Interviewer: The surface this nanobody covers on its target, a ferrichrome ABC transporter, is mostly helical and mixes hydrophobic and charged side chains.

The target sequence is: MVGLELRDLGASYGGREVLSGITTPKLTGGQVVSLLGPNGAGKSTLFRRIFGILKGAGEVRIEGASSPRPIAYMPQDDGGRPALSVYEAVLLARMQGRRLQVSGEDHAEVDRVIALLDMGRLRGRPVGDLSGGQRQIVGVAQALVQRPQIVLMDEPTSALDLSRQIGLQTLMRSLAREQGLLVMIAQHDLGHALRFTDACLVIAEGGLAACGPTGEVITPALLRDIFEVEARVERCSKGIPQLMVDHRLGDLGVSAGRNLSKSAG

The starting binder is: DVQLQESGGGLVQAGGSLRLSCAASGSILDFNSLGWWRQAPGKEREFVARINILVDTDLADSVKGRFTISIDSAENTLALQMNRLKPEDTAVYYCFASLLREYWGQGTQVTVSS

Predicted starting complex, target first:
Amino acid sequence: MVGLELRDLGASYGGREVLSGITTPKLTGGQVVSLLGPNGAGKSTLFRRIFGILKGAGEVRIEGASSPRPIAYMPQDDGGRPALSVYEAVLLARMQGRRLQVSGEDHAEVDRVIALLDMGRLRGRPVGDLSGGQRQIVGVAQALVQRPQIVLMDEPTSALDLSRQIGLQTLMRSLAREQGLLVMIAQHDLGHALRFTDACLVIAEGGLAACGPTGEVITPALLRDIFEVEARVERCSKGIPQLMVDHRLGDLGVSAGRNLSKSAG
Amino acid sequence: DVQLQESGGGLVQAGGSLRLSCAASGSILDFNSLGWWRQAPGKEREFVARINILVDTDLADSVKGRFTISIDSAENTLALQMNRLKPEDTAVYYCFASLLREYWGQGTQVTVSS
């Protein structure tokens, strides 16, 4: 079982320290971890530091690694229009951009991932011609084809409609649980974090504001203090947690508008 | 464990219509790929229609323009609307769902008489 632990972790970008003092317990495989925080809090910077393309203070510890490259990183979609076919894009990711010769094993792994994700209809299509949802599943294929133990996904649902957002979240949860992967998803949707993730990290002002089981971390107090909203967590008739945002704080006169009469009770 | 249950099969005259439904024991939206396959006596099981939530919807050439596949999330069912039925559509129809592993229903008989 893979494990990831951050110890007093910092990250610098362009010579400026963006993150500092990030310490987590060991995060084990078989689960989905949300990386949450306001825009600009350093979520992408943290992923780049964990992946190793940024340097900084502290330590990223990986236990139970079965290869020298146990982490796959799926960066935020930049809207590019590459000329490669889907098959070629996934194959290139398998080779990690470093090998010139393709083996039969490489082709077999690409075929396995395409079948796993049921994306055979896309195989020959140029990536540039795909919809946002179709590019998203190609990104997942590109990560999985590397046979990672840890997958970092930076805002993977930002270009998707609701149905596809749910589909991706469900897929990643099942991959984590059935294949023992540690999946970390940077995202803005706290409702999806509540519904689809086991634990979360909350980044605010360059540090770790909260860490723990998702249902224990996403509370009205957190939402008020970090996200500046008044909100409740409720459960639907099937027991699924849902986030109900009532008001933004500070500008709405909430206490005056909410001082409603009560029935005699 | 996921269980799938088909309904709506039966006997119909050529040119008629049937609507098949498939209910899941869990949420139908917990799957990436959902669809219908069919098997006529003495033949191999063949593809009819599929929704892949992340990719697209697909139908076999032999049923395009006649069959429509849809998800009713309120009823938690997968549906197959079959119009302009032909005797060669006679088969057992199986509901299919997958997310990393495959789940199949027990099948429902559709018989199209001349």

How do they meet?

Designer: All structures and outcomes here are predictions, and experiments might show something different. Numbering runs sequentially along each chain. The binder's CDR1 and CDR2 loops meet target Asp118, CDR2 also reaches Arg121 and Ile137, and CDR3 lies against the target helix carrying Leu171.

Interviewer: What's the verdict on tyrosine in place of binder Arg50?

Designer: Unfavourable, with much weaker predicted binding. In the parent sequence, meaning the best design so far, this CDR2 arginine forms a salt bridge with target Asp118. The variant has no reliable pose, plausibly because neutral tyrosine cannot replace that charge pairing.

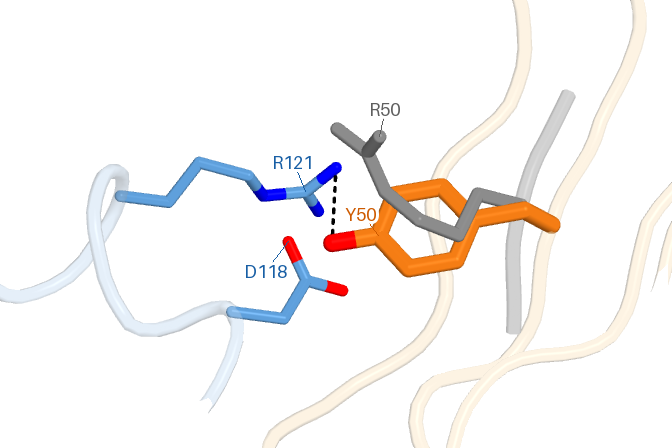
Tyrosine (orange) in place of binder Arg50 (gray), with target Asp118 and Arg121 in blue. Here and below, any dashes link polar atoms that lie close in one sampled model; a bond that most other predictions lack is treated as absent in the text.

Interviewer: Briefly, what does tryptophan in place of binder Asp58 do to binding?

Designer: It is predicted to impair it severely. The CDR2 aspartate rests against target Arg121 in a salt bridge. Tryptophan removes the charge and adds bulk, either of which could explain why no dependable complex emerges.

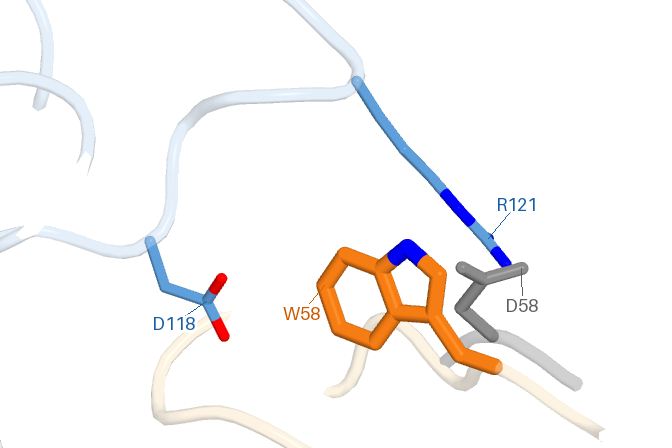
Tryptophan in place of binder Asp58, with target Asp118 and Arg121.

Interviewer: Is binding diminished with histidine in place of binder Leu100?

Designer: Yes, predicted binding is greatly diminished. This CDR3 leucine nestles against target Leu116, Ser174, Leu175 and Glu178. With histidine the binder's placement is uncertain; a polar ring probably suits those target leucines poorly.

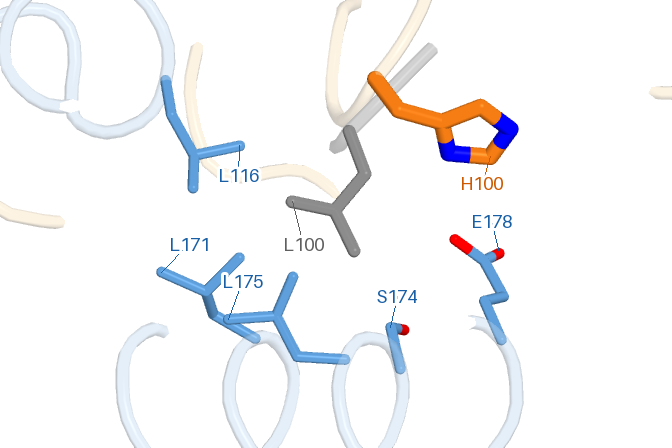
Histidine in place of binder Leu100, with target Leu116, Leu175 and Glu178.

Interviewer: Does arginine in place of binder Leu54 render it less effective at binding?

Designer: Yes, far less effective, as modelled. The CDR2 leucine lies against target Ile137, Arg164 and Leu168, whereas the variant finds no convincing pose. A positive charge is likely unwelcome among hydrophobic residues and beside another arginine.

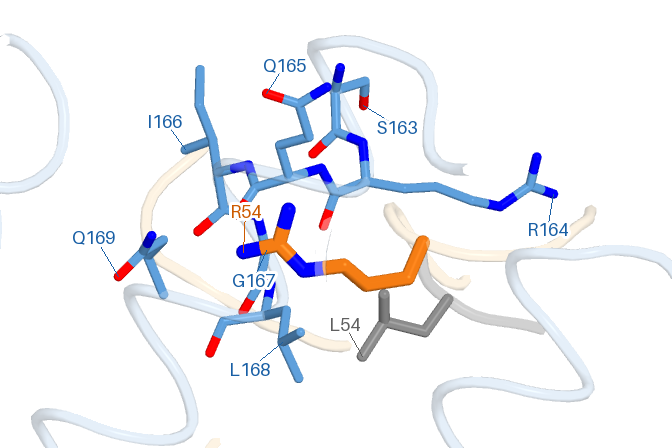
Arginine in place of binder Leu54, laid onto the earlier design's pose, with target Ser163 through Gln169.

Interviewer: What's the verdict on arginine in place of binder Leu100?

Designer: Unfavourable, with much weaker computed binding and no trustworthy pose. Target Glu178 offers a possible charge partner, but that apparently cannot compensate for losing leucine's fit against target Leu116 and Leu175.

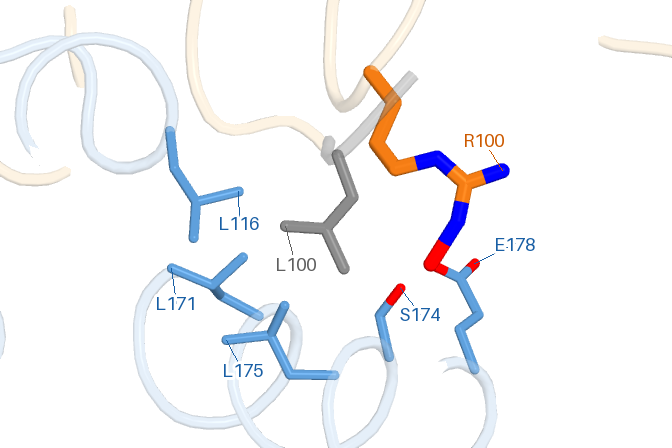
Arginine in place of binder Leu100, with target Leu116, Leu175 and Glu178.

Interviewer: Briefly, how does isoleucine in place of binder Val55 affect binding?

Designer: It improves predicted binding, and the mutation enters the parent sequence. Both residues touch target Met119, Leu122 and Ile137 from CDR2 and hydrogen-bond through their backbone to Gln134. Binder Asn52 loses its hydrogen bond to the target's Leu117 backbone. These contacts don't explain the gain, though the extra carbon may fill the hydrophobic patch better.

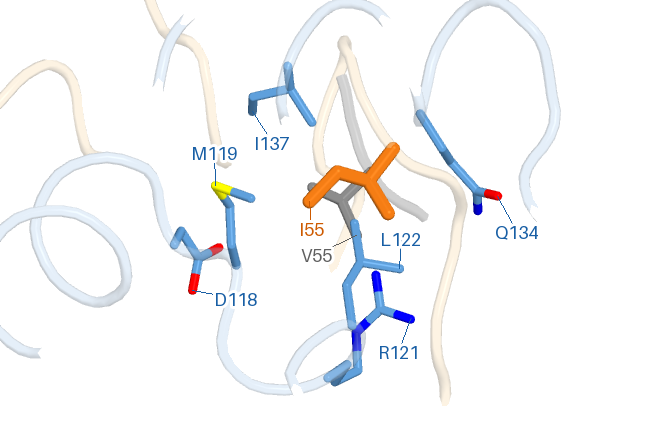
Isoleucine in place of binder Val55, with target Met119, Leu122, Gln134 and Ile137.

Interviewer: Is binding diminished with isoleucine in place of binder Leu99?

Designer: No, it is predicted to be enhanced, so this also carries forward. The CDR3 residue keeps target Leu171 and Ser174 and adds Thr170, suggesting that branching nearer the backbone suits this helix. Binder Asn32 gains a hydrogen bond to the target's Gly167 backbone. Meanwhile, binder Ser33 stops resting against target Asp118, and binder Asn52 loses its bond to that residue's backbone.

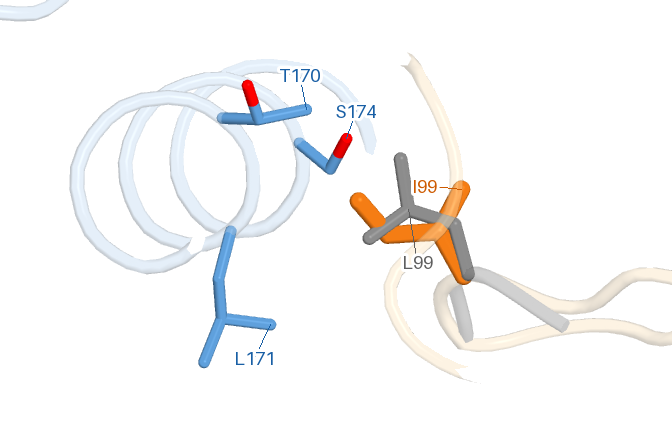
Isoleucine in place of binder Leu99, with target Thr170, Leu171 and Ser174.

Interviewer: Does arginine in place of Asn52 make the binder less effective?

Designer: No, about equally effective in the prediction, and the parent sequence keeps asparagine. This CDR2 position trades a hydrogen bond to target Asp118 for packing and a salt bridge, and binder Leu54 gains a backbone hydrogen bond with target Gln134. However, the new charge sits near positive target Arg121, and binder Ser33 loses its hydrogen bond to Asp118. The effects may cancel.

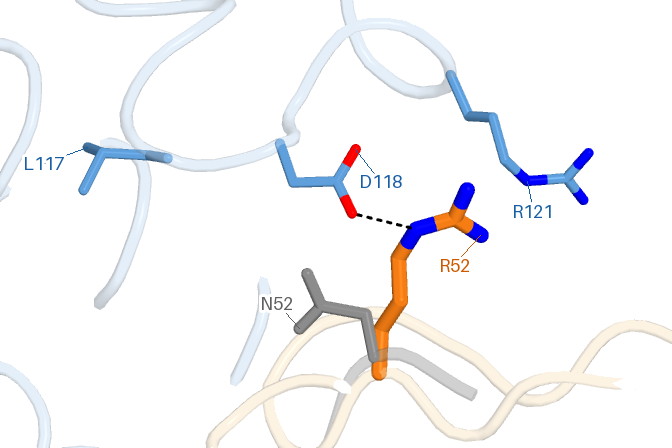
Arginine in place of binder Asn52, with target Leu117, Asp118 and Arg121.

Interviewer: What's the verdict on methionine in place of binder Leu54?

Designer: Neutral. Predicted binding is essentially unchanged, so leucine stays. Methionine retains contact with target Ile137, Arg164, Gly167 and Leu168, adding Gly133 and a backbone hydrogen bond with Gln134. The backbone of binder Ile53 also bonds to target Arg164. Another hydrophobic side chain seems acceptable, although the added contacts bring no clear benefit.

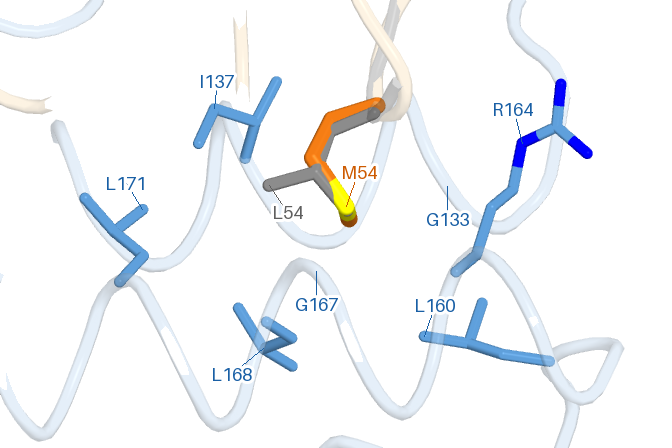
Methionine in place of binder Leu54, with target Gly133, Ile137, Arg164 and Leu168.

Interviewer: Briefly, what about proline in place of binder Ile99?

Designer: It sharply impairs modelled binding. Isoleucine's contacts with target Thr170, Leu171 and Ser174 give way to contact with Leu117, and binder Leu100 loses target Leu171 too. Proline's constrained backbone may reshape CDR3, outweighing gains elsewhere, such as binder Arg101 settling against target Glu178.

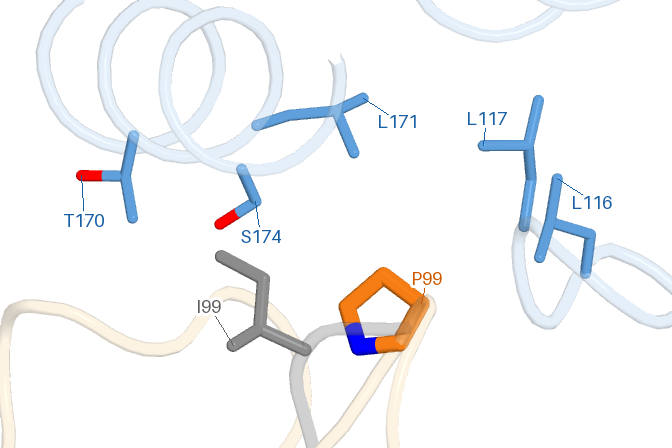
Proline in place of binder Ile99, with target Leu117, Thr170, Leu171 and Ser174.

Interviewer: Is binding diminished with serine in place of binder Leu100?

Designer: Yes, computed binding is diminished. Serine hydrogen-bonds to target Glu178 but gives up leucine's packing, including against Leu116, Leu171 and Leu175. Hydrogen bonds shift elsewhere, with those to target Gly167 and Gln134 lost. As in the histidine and arginine trials here, a polar group seems a poor substitute for hydrophobic contact.

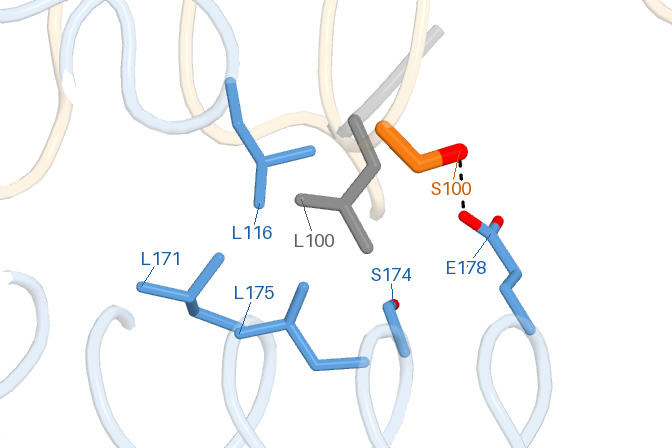
Serine in place of binder Leu100, with target Leu116, Leu171, Leu175 and Glu178.

Interviewer: Does histidine in place of Asn52 render the binder less effective?

Designer: No, it is predicted to be far more effective, and histidine joins the parent sequence. Where asparagine hydrogen-bonds to target Asp118, histidine lies against it and bonds to the Leu117 backbone. Binder Ser33 regains packing against Asp118, and the binder's Ile55 backbone bonds to target Arg164, though binder Leu100 loses target Glu178. A mostly neutral ring may supply packing without the repulsion arginine faces here.

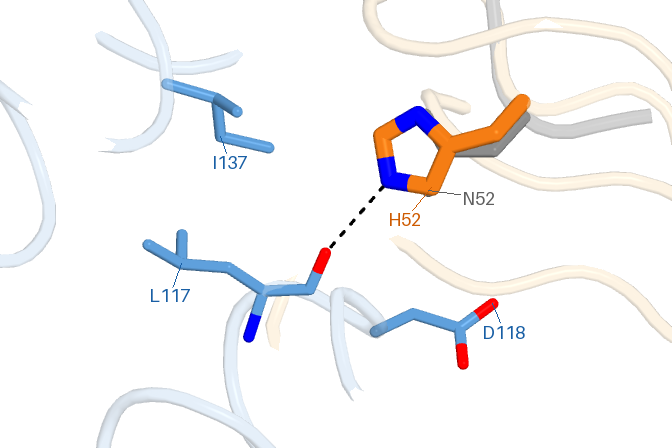
Histidine in place of binder Asn52, with target Leu117, Asp118 and Ile137.

Interviewer: What's the verdict on serine in place of binder Ile53?

Designer: Unfavourable, with much weaker predicted binding and no reliable placement. Isoleucine only grazes target Ser163, Arg164 and Gly167, so direct contacts don't explain the loss. It may help shape CDR2.

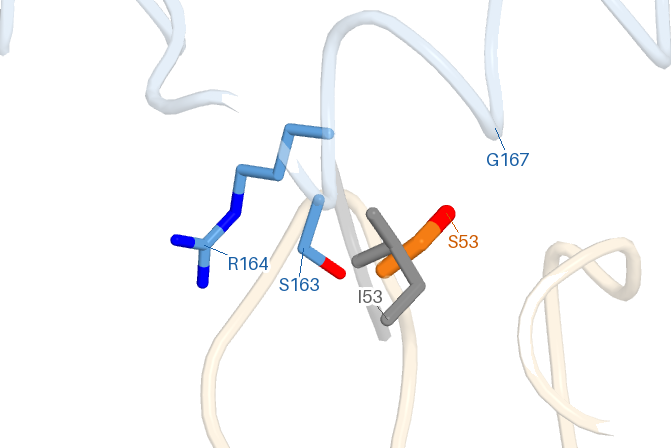
Serine in place of binder Ile53, with target Ser163, Arg164 and Gly167.

Interviewer: Briefly, what does glutamine in place of binder Leu54 do?

Designer: It greatly impairs computed binding. Leucine sits against target Ile137, Arg164, Gly167 and Leu168, while glutamine makes no consistent contact, and binder Asn32 loses its bond to Gly167. Together with the arginine and methionine trials, this suggests the site needs a hydrophobic side chain.

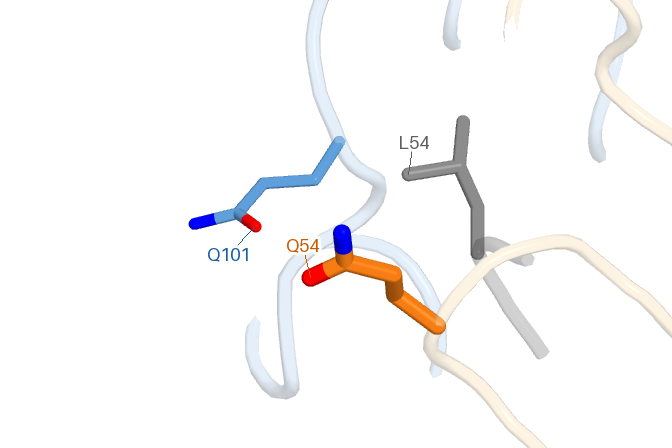
Glutamine in place of binder Leu54, with the old binder laid onto the new pose and target Gln101 drawn.

Interviewer: Which design comes out best overall?

Designer: The one with histidine in place of Asn52 and isoleucine in place of both Val55 and Leu99. It is predicted to bind far better than the starting binder, with a confidently modelled interface.

Its sequence is: DVQLQESGGGLVQAGGSLRLSCAASGSILDFNSLGWWRQAPGKEREFVARIHILIDTDLADSVKGRFTISIDSAENTLALQMNRLKPEDTAVYYCFASILREYWGQGTQVTVSS

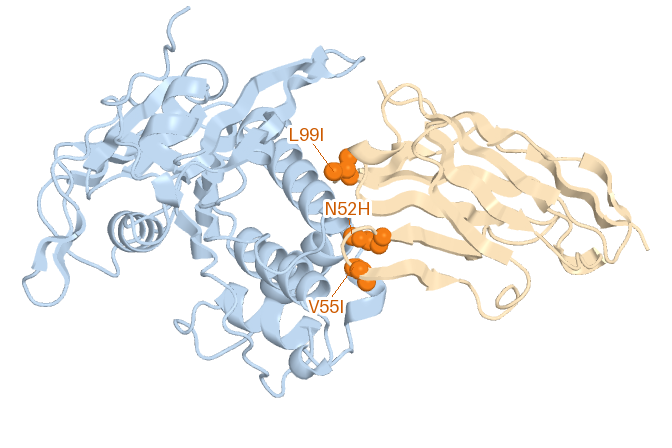
The whole final complex, with the target pale blue, the binder pale orange, and binder His52, Ile55 and Ile99 as orange spheres.

Interviewer: What does this target want from a binder?

Designer: The predictions favour hydrophobic side chains at binder Leu54 and Ile55, around target Ile137, and at binder Ile99 and Leu100, around target Leu171. Methionine is tolerated at position 54. They also favour complementary charges, with binder Arg50 facing target Asp118, binder Asp56 and Asp58 facing target Arg121, and binder Arg101 facing target Glu178, although no trial varies Asp56 or Arg101. Beside target Asp118, histidine is preferred at binder position 52, where arginine offers no net gain. On the binder, the predictions argue against polar or charged residues at 54 and 100, aromatic replacements for the charges at 50 and 58, proline at 99, and serine at 53, however lightly Ile53 touches the target.